# Tuning a minibinder against a nuclear transport factor 2 family protein

The target, from Microbacterium: MRITDIEDRLSLRDLVESYARCADDRAGAELAALFLPDGVLRAPDGTHTGRAEIATAIARLDRFVETFHFLGNHRSVLLGEEATGETFCTAHHLLSNEDGHVDLTLLIRYHDRYRRTAQGWRFAEREIRVAWSERHPVRR

The 65-residue starting binder: MDAGDKAFFLFIATLDILSNGGKSPDPTFEELVAQAREHYATVESEDIKRSVQRMLDSLDRFRRQ

Backbone model:
Amino acid sequence: MRITDIEDRLSLRDLVESYARCADDRAGAELAALFLPDGVLRAPDGTHTGRAEIATAIARLDRFVETFHFLGNHRSVLLGEEATGETFCTAHHLLSNEDGHVDLTLLIRYHDRYRRTAQGWRFAEREIRVAWSERHPVRR
Amino acid sequence: MDAGDKAFFLFIATLDILSNGGKSPDPTFEELVAQAREHYATVESEDIKRSVQRMLDSLDRFRRQ
Repeated sequence: MRITDIEDRLSLRDLVESYARCADDRAGAELAALFLPDGVLRAPDGTHTGRAEIATAIARLDRFVETFHFLGNHRSVLLGEEATGETFCTAHHLLSNEDGHVDLTLLIRYHDRYRRTAQGWRFAEREIRVAWSERHPVRR
Repeated sequence: MDAGDKAFFLFIATLDILSNGGKSPDPTFEELVAQAREHYATVESEDIKRSVQRMLDSLDRFRRQ
């Protein structure tokens, strides 16, 4: 394995972790910039094409009091200026009402296409595949 | 509220309902489901319409038991 392959794999890991951080920080514009200008986010609520639509989609996370996107397994296949990947995520979403607090947890497999640009690796496409969900009362 | 916002809120409602034995303690989620059933056919975006239909189908399959 070449040194440049190691750098690319680390950069792709940084990219997917930046997405998770931006989502949890509600940094929708910064998250959208992780995509190509014509990048695509395929989510359970619909397909979001381009940075403006992606930023709007991420802003909807404000419905939750708080979120935590914990990333797990990450695999990538490098193909020159492109790559594909899969990332496992346990995504926690806190809902609160007069009756208490609930954690809605999604078990997600992200299926990604990436492209190398002059500014670094970017998402060409990210598909959010929900494997299952859980609901748990929690304390705050 | 545009069609994208409605689809996202329906997704949250669907998750809460399915994860709580087919019933949400938040009555506004059931209202969102009812509104989606009544109006989803008028949504111009076929992508959003398919997403809404998948969510409603999931609720129907669960509740049919």

The site combines the target's positively charged Arg60, Arg63 and Arg135, a hydrophobic patch including Phe64, Leu104 and Leu106, and a loop from Pro44 to Thr47. The binder meets it mainly through helix 1, with helix 3 also touching that loop.

All structures and effects here are computed, not measured by experiment. Each candidate mutates the running best binder, and residues belong to the binder unless marked as the target's.

## Valine in place of Ile17

Ile17, in helix 1, has no steady target contact. Does valine increase binding, decrease it or leave it unchanged?

Result: Predicted binding decreases. No reliable bound arrangement emerges, so contacts cannot explain the loss.

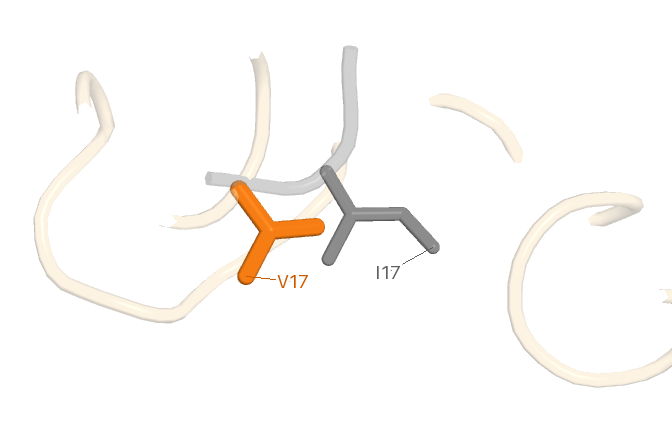
Valine in place of Ile17, old side chain gray and new orange; target residues, blue in other close-ups, are too distant to draw. Dashes in these pictures mark polar contacts in a single prediction; the description keeps to bonds found in a majority of the models.

## Threonine in place of Pro25

Pro25, in a loop, rests against target Arg135. What does threonine do to affinity?

Result: It reduces predicted affinity, and the binder's placement becomes uncertain. Proline's rigidity may support this loop.

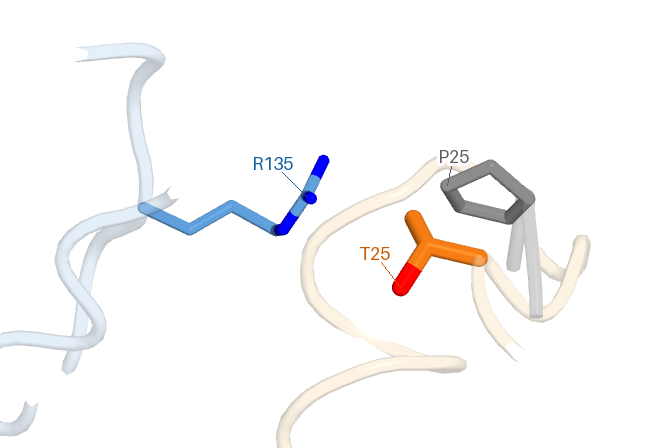
Threonine in place of Pro25, with target Arg135.

## Isoleucine in place of Leu15

Leu15, in helix 1, touches target Leu106. Is its isomer worth trying?

Result: Probably, yes. A large gain is predicted, making this the running best. Ile15 still touches target Leu106, and its different branching may fit the patch better.

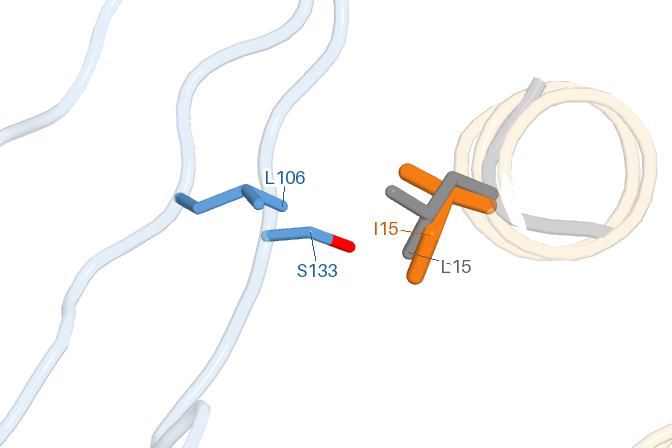
Isoleucine in place of Leu15, with target Leu106 and Ser133.

## Glutamate in place of Phe9, alanine in place of Ser51

Phe9 in helix 1 lies against target Arg63, and Ser51 in helix 3 against target Asp45. Does binding rise, fall or hold with both mutations?

Result: Predicted binding rises sharply, and both carry forward. Glu9 forms a salt bridge with target Arg63, while Ala51 keeps serine's contact. Charge pairing plausibly helps, but this candidate cannot apportion credit.

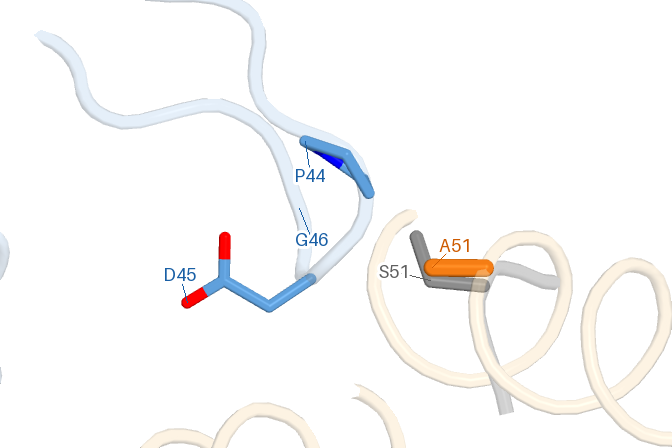
Alanine in place of Ser51, with target Pro44, Asp45 and Gly46.

## Glutamate in place of Asp5, leucine in place of Ile15

Asp5, in helix 1, forms a salt bridge with target Arg60; Ile15 now touches target Leu104, Leu106 and Ser133. What happens to affinity?

Result: Predicted affinity drops steeply. Glu5 only grazes target Arg60 and Leu15 retains just target Leu106, although Phe8 gains target Arg63. Either mutation could be responsible.

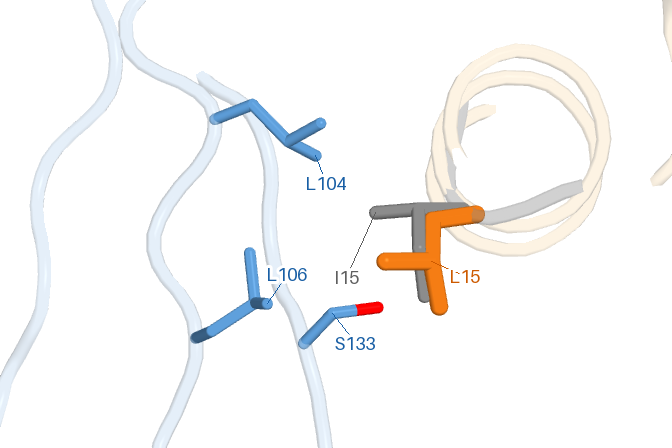
Leucine in place of Ile15, with target Leu104, Leu106 and Ser133.

## Alanine in place of Glu9

Glu9 pairs with target Arg63. Is small, helix-friendly alanine worthwhile?

Result: Probably not; binding is predicted to fall. Ala9 hardly reaches the arginine, and Phe8's added contact there apparently cannot replace the salt bridge.

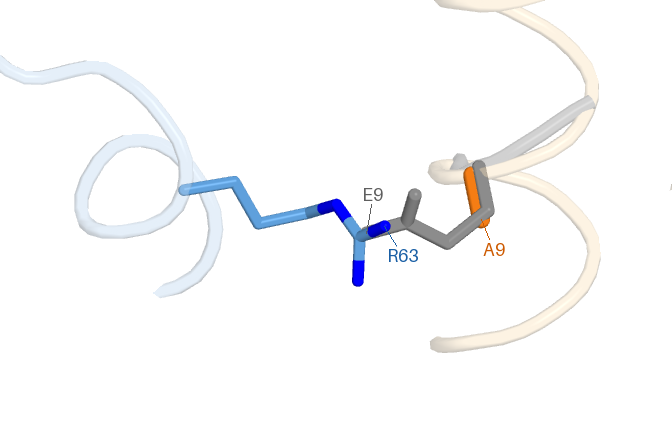
Alanine in place of Glu9, with target Arg63.

## Leucine in place of Ala7

Ala7, in helix 1, sits against target Asp45. Is binding stronger, weaker or unchanged with leucine?

Result: Much weaker, the prediction says, with no dependable docking arrangement. Leucine may crowd the target's loop.

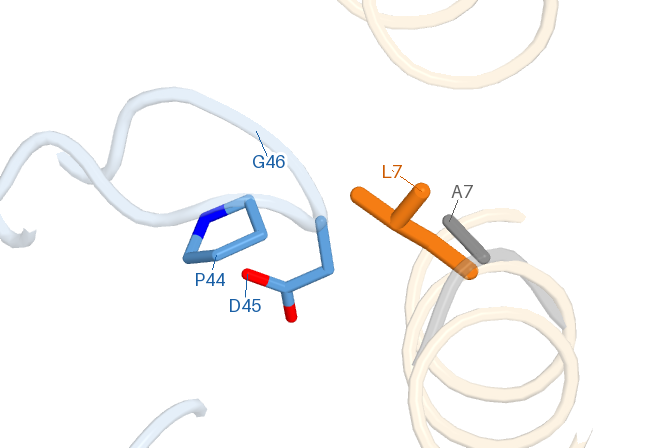
Leucine in place of Ala7, overlaid on the earlier complex, with target Pro44, Asp45 and Gly46.

## Lysine in place of Glu9

Glu9 offers target Arg63 a negative charge. What does a positive one do to affinity?

Result: It reduces modelled affinity. Phe8 gains contact with that arginine, but Lys9 puts a like charge beside it, probably trading attraction for repulsion.

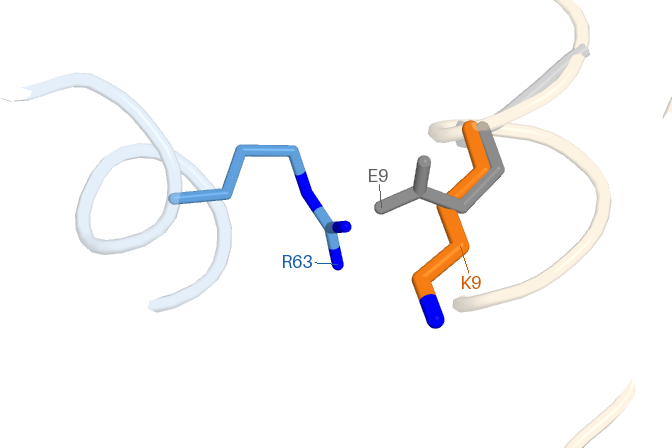
Lysine in place of Glu9, with target Arg63.

## Aspartate in place of Glu9, leucine in place of Ala51

Glu9 pairs with target Arg63, and Ala51 touches target Asp45. Is this double mutation worth making?

Result: Probably not; a large loss is predicted. Asp9 keeps the salt bridge, but Leu51 merely skims target Pro44, Asp45 and Gly46. Ile15, Ser19 and Asp47 lose packing against target Ser133, Arg135 and Gly46, respectively. Leucine's bulk may displace the binder, though neither mutation is tested alone.

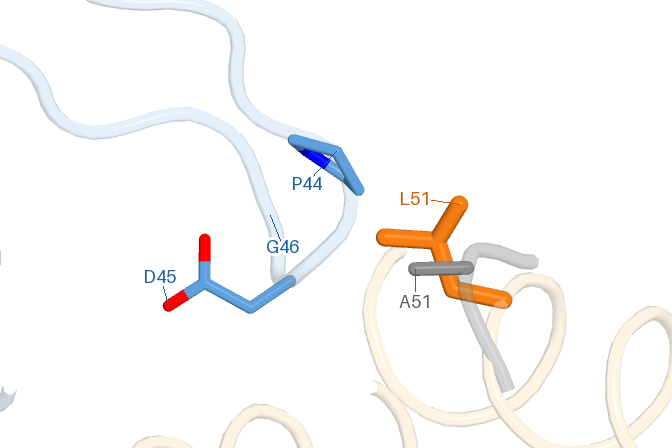
Leucine in place of Ala51, with target Pro44, Asp45 and Gly46.

## Isoleucine in place of Pro27

Pro27, in a loop, makes no lasting target contact. Does isoleucine increase binding, decrease it or change nothing?

Result: Predicted binding increases, giving a new running best. Ile27 has no steady partner either. Phe8 gains target Arg63, while Ile12, Ile15 and Pro25 lose target Arg63, Ser133 and Arg135, respectively. These shifts do not readily explain the gain.

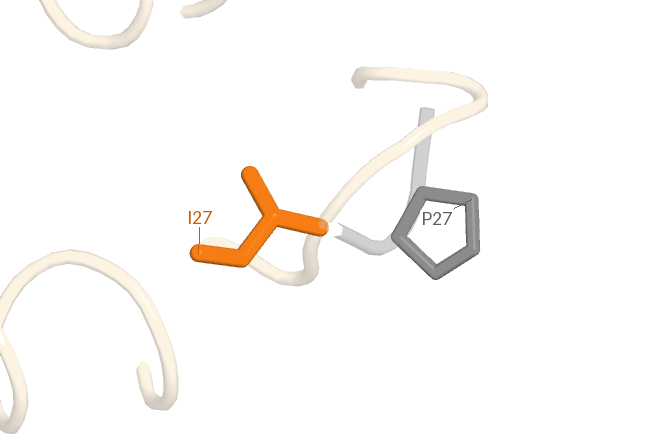
Isoleucine in place of Pro27, with no target residue near enough to draw.

## Phenylalanine in place of Glu9

Glu9 still pairs with target Arg63. What does restoring the original ring do to affinity?

Result: It greatly reduces predicted affinity. Phe9 finds no consistent target contact, suggesting that glutamate contributed to the earlier double mutation's gain.

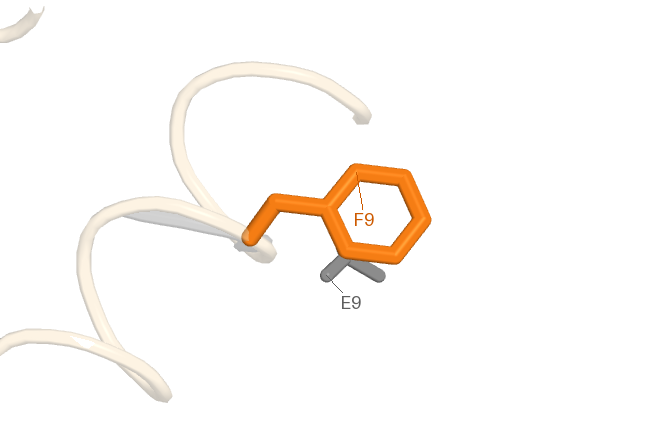
Phenylalanine in place of Glu9, with the earlier binder overlaid on the new arrangement and no target residue near enough to draw.

## Glutamine in place of Ser19

Ser19, in helix 1, hydrogen-bonds to target Ser133 and lies against target Arg135. Is a longer polar side chain worth it?

Result: Probably not; binding is predicted to fall sharply, and no convincing complex forms. Glutamine may be too long for serine's niche.

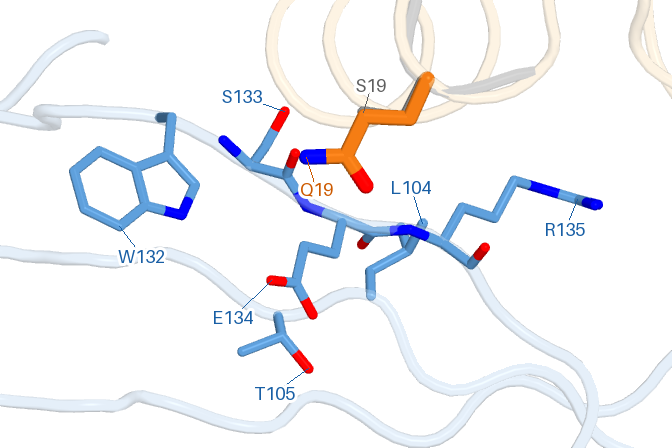
Glutamine in place of Ser19, overlaid on the earlier complex, with target residues including Leu104, Ser133 and Arg135.

## Glycine in place of Glu9

Glu9 reaches target Arg63 through its side chain. With glycine, does binding rise, fall or hold?

Result: Predicted binding falls. Gly9 scarcely contacts the arginine, and the missing salt bridge is the likely cost.

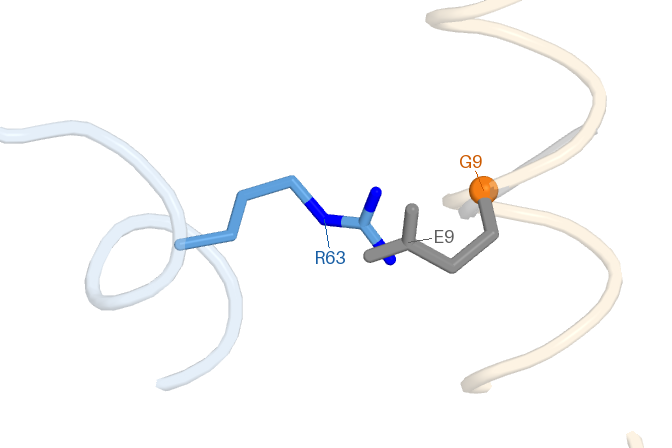
Glycine in place of Glu9, with target Arg63.

## Methionine in place of Glu9

Methionine is uncharged but roughly matches Glu9's reach toward target Arg63. What does it do to affinity?

Result: It lowers computed affinity substantially. Met9 only brushes the arginine, so length alone seems insufficient.

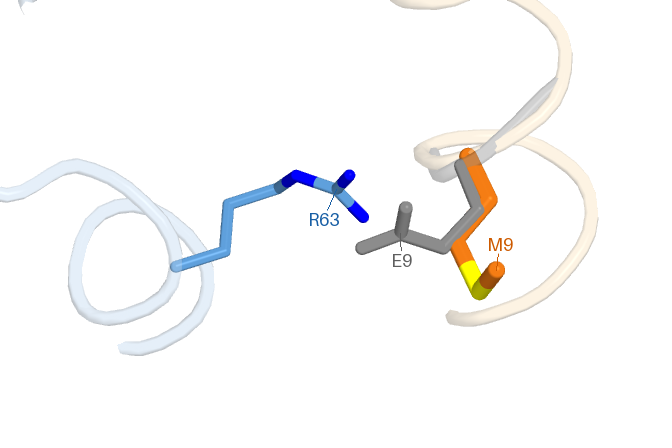
Methionine in place of Glu9, with target Arg63.

## Isoleucine in place of Glu9

Is a branched hydrophobic residue worth trying where Glu9 meets target Arg63?

Result: Probably not; a steep loss is predicted, with no trustworthy placement. Losing the charge pair probably contributes.

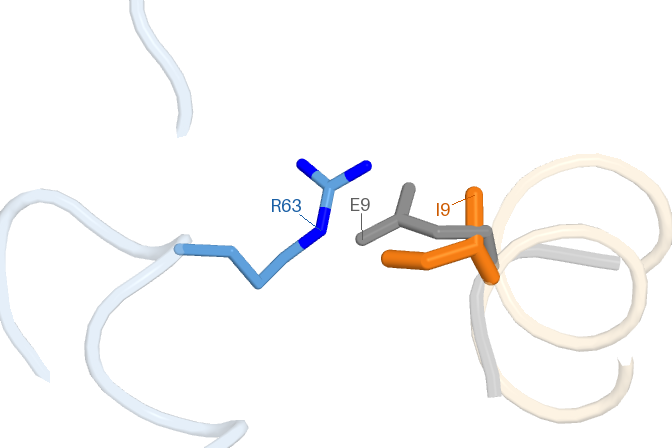
Isoleucine in place of Glu9, overlaid on the earlier complex, with target Arg63.

## Tyrosine in place of Ala51

Ala51 rests against target Asp45. Is binding increased, decreased or unchanged by tyrosine?

Result: Predicted binding decreases greatly, and the bound arrangement is unresolved. As with leucine here, the target's loop may leave too little room.

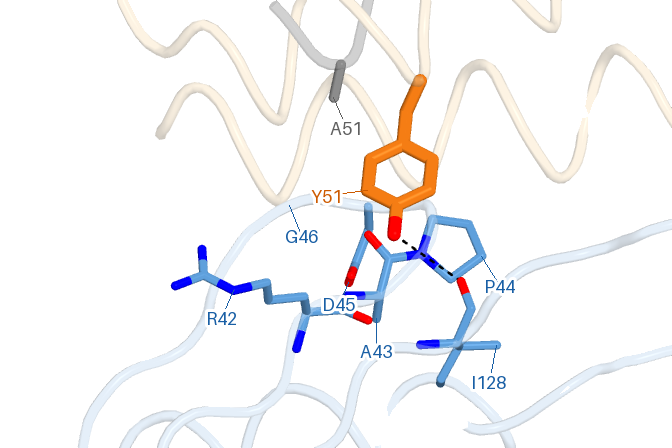
Tyrosine in place of Ala51, with target Arg42 through Gly46 and Ile128.

## Tryptophan in place of Ile12

Ile12, in helix 1, touches target Phe64. What does tryptophan do to affinity?

Result: It leaves predicted affinity about the same, so Ile12 stays. Trp12 reaches target Phe64, His93, Leu104 and Leu106, and Ile15 trades target Leu104 for target Ser133. However, Phe8 loses target Phe64 and Glu9 loses its salt bridge, perhaps cancelling the added packing.

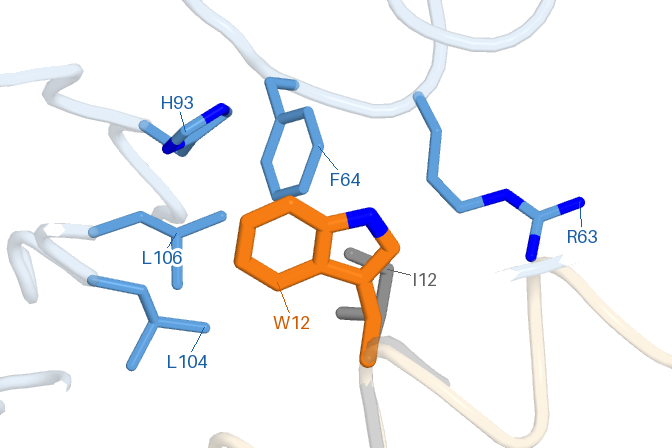
Tryptophan in place of Ile12, with target Arg63, Phe64, His93, Leu104 and Leu106.

## Glutamine in place of Asp16, tryptophan in place of Ser19

Both helix 1 residues touch target Arg135, Asp16 with a salt bridge, and Ser19 also hydrogen-bonds to target Ser133. Is replacing them worthwhile?

Result: Probably not; much weaker binding is expected, and the binder cannot be placed reliably. Lost charge, added bulk or both could be responsible.

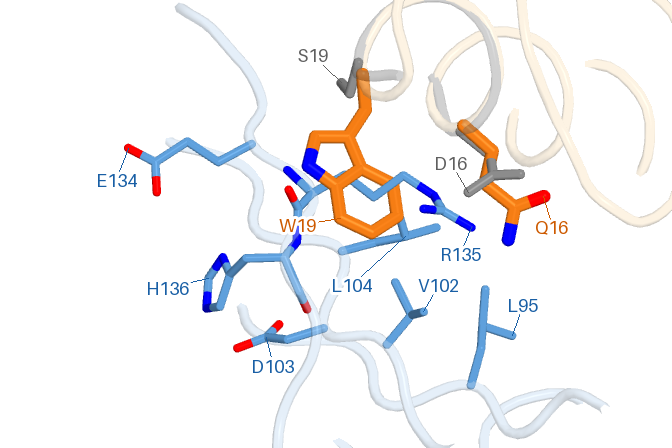
Glutamine in place of Asp16 and tryptophan in place of Ser19, overlaid on the earlier complex, with target residues including Leu104, Glu134 and Arg135.

## The overall best and what the target wants

The best design carries glutamate in place of Phe9, isoleucine in place of Leu15, isoleucine in place of Pro27 and alanine in place of Ser51. Its interface is confidently modelled, and it is predicted to bind far better than the starting binder.

Final sequence: MDAGDKAFELFIATIDILSNGGKSPDITFEELVAQAREHYATVESEDIKRAVQRMLDSLDRFRRQ

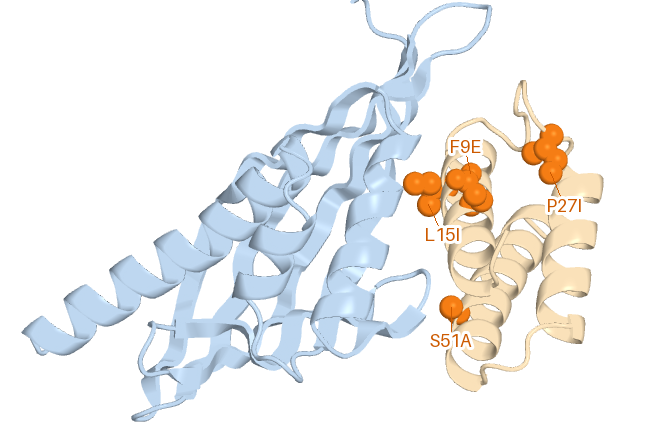
The final complex, target pale blue and binder pale orange, with side chains that differ from the start as orange spheres.

The predictions favor acidic residues facing the target's arginines: Asp2 and Asp5 at target Arg60, Glu9 at target Arg63, and Asp16 at target Arg135. The evidence is strongest for Glu9, where every single replacement tried lowers predicted binding.

Between these charges, the favored design presents hydrophobic side chains. Phe8 and Ile12 meet target Phe64, Phe11 meets target Pro44 and Leu106, and Ile15, preferred over leucine, meets target Leu104. Short polar Ser19 and Asp47 hydrogen-bond to target Ser133 and Thr47, respectively, while small Ala7 and Ala51 sit against target Asp45.

The predictions discourage bulk at binder positions 7, 19 and 51, and a neutral or positive residue at position 9. They also favor Ile17, Pro25 and Ile27, none of which steadily touches the target in the final complex, so positions outside the interface deserve care too.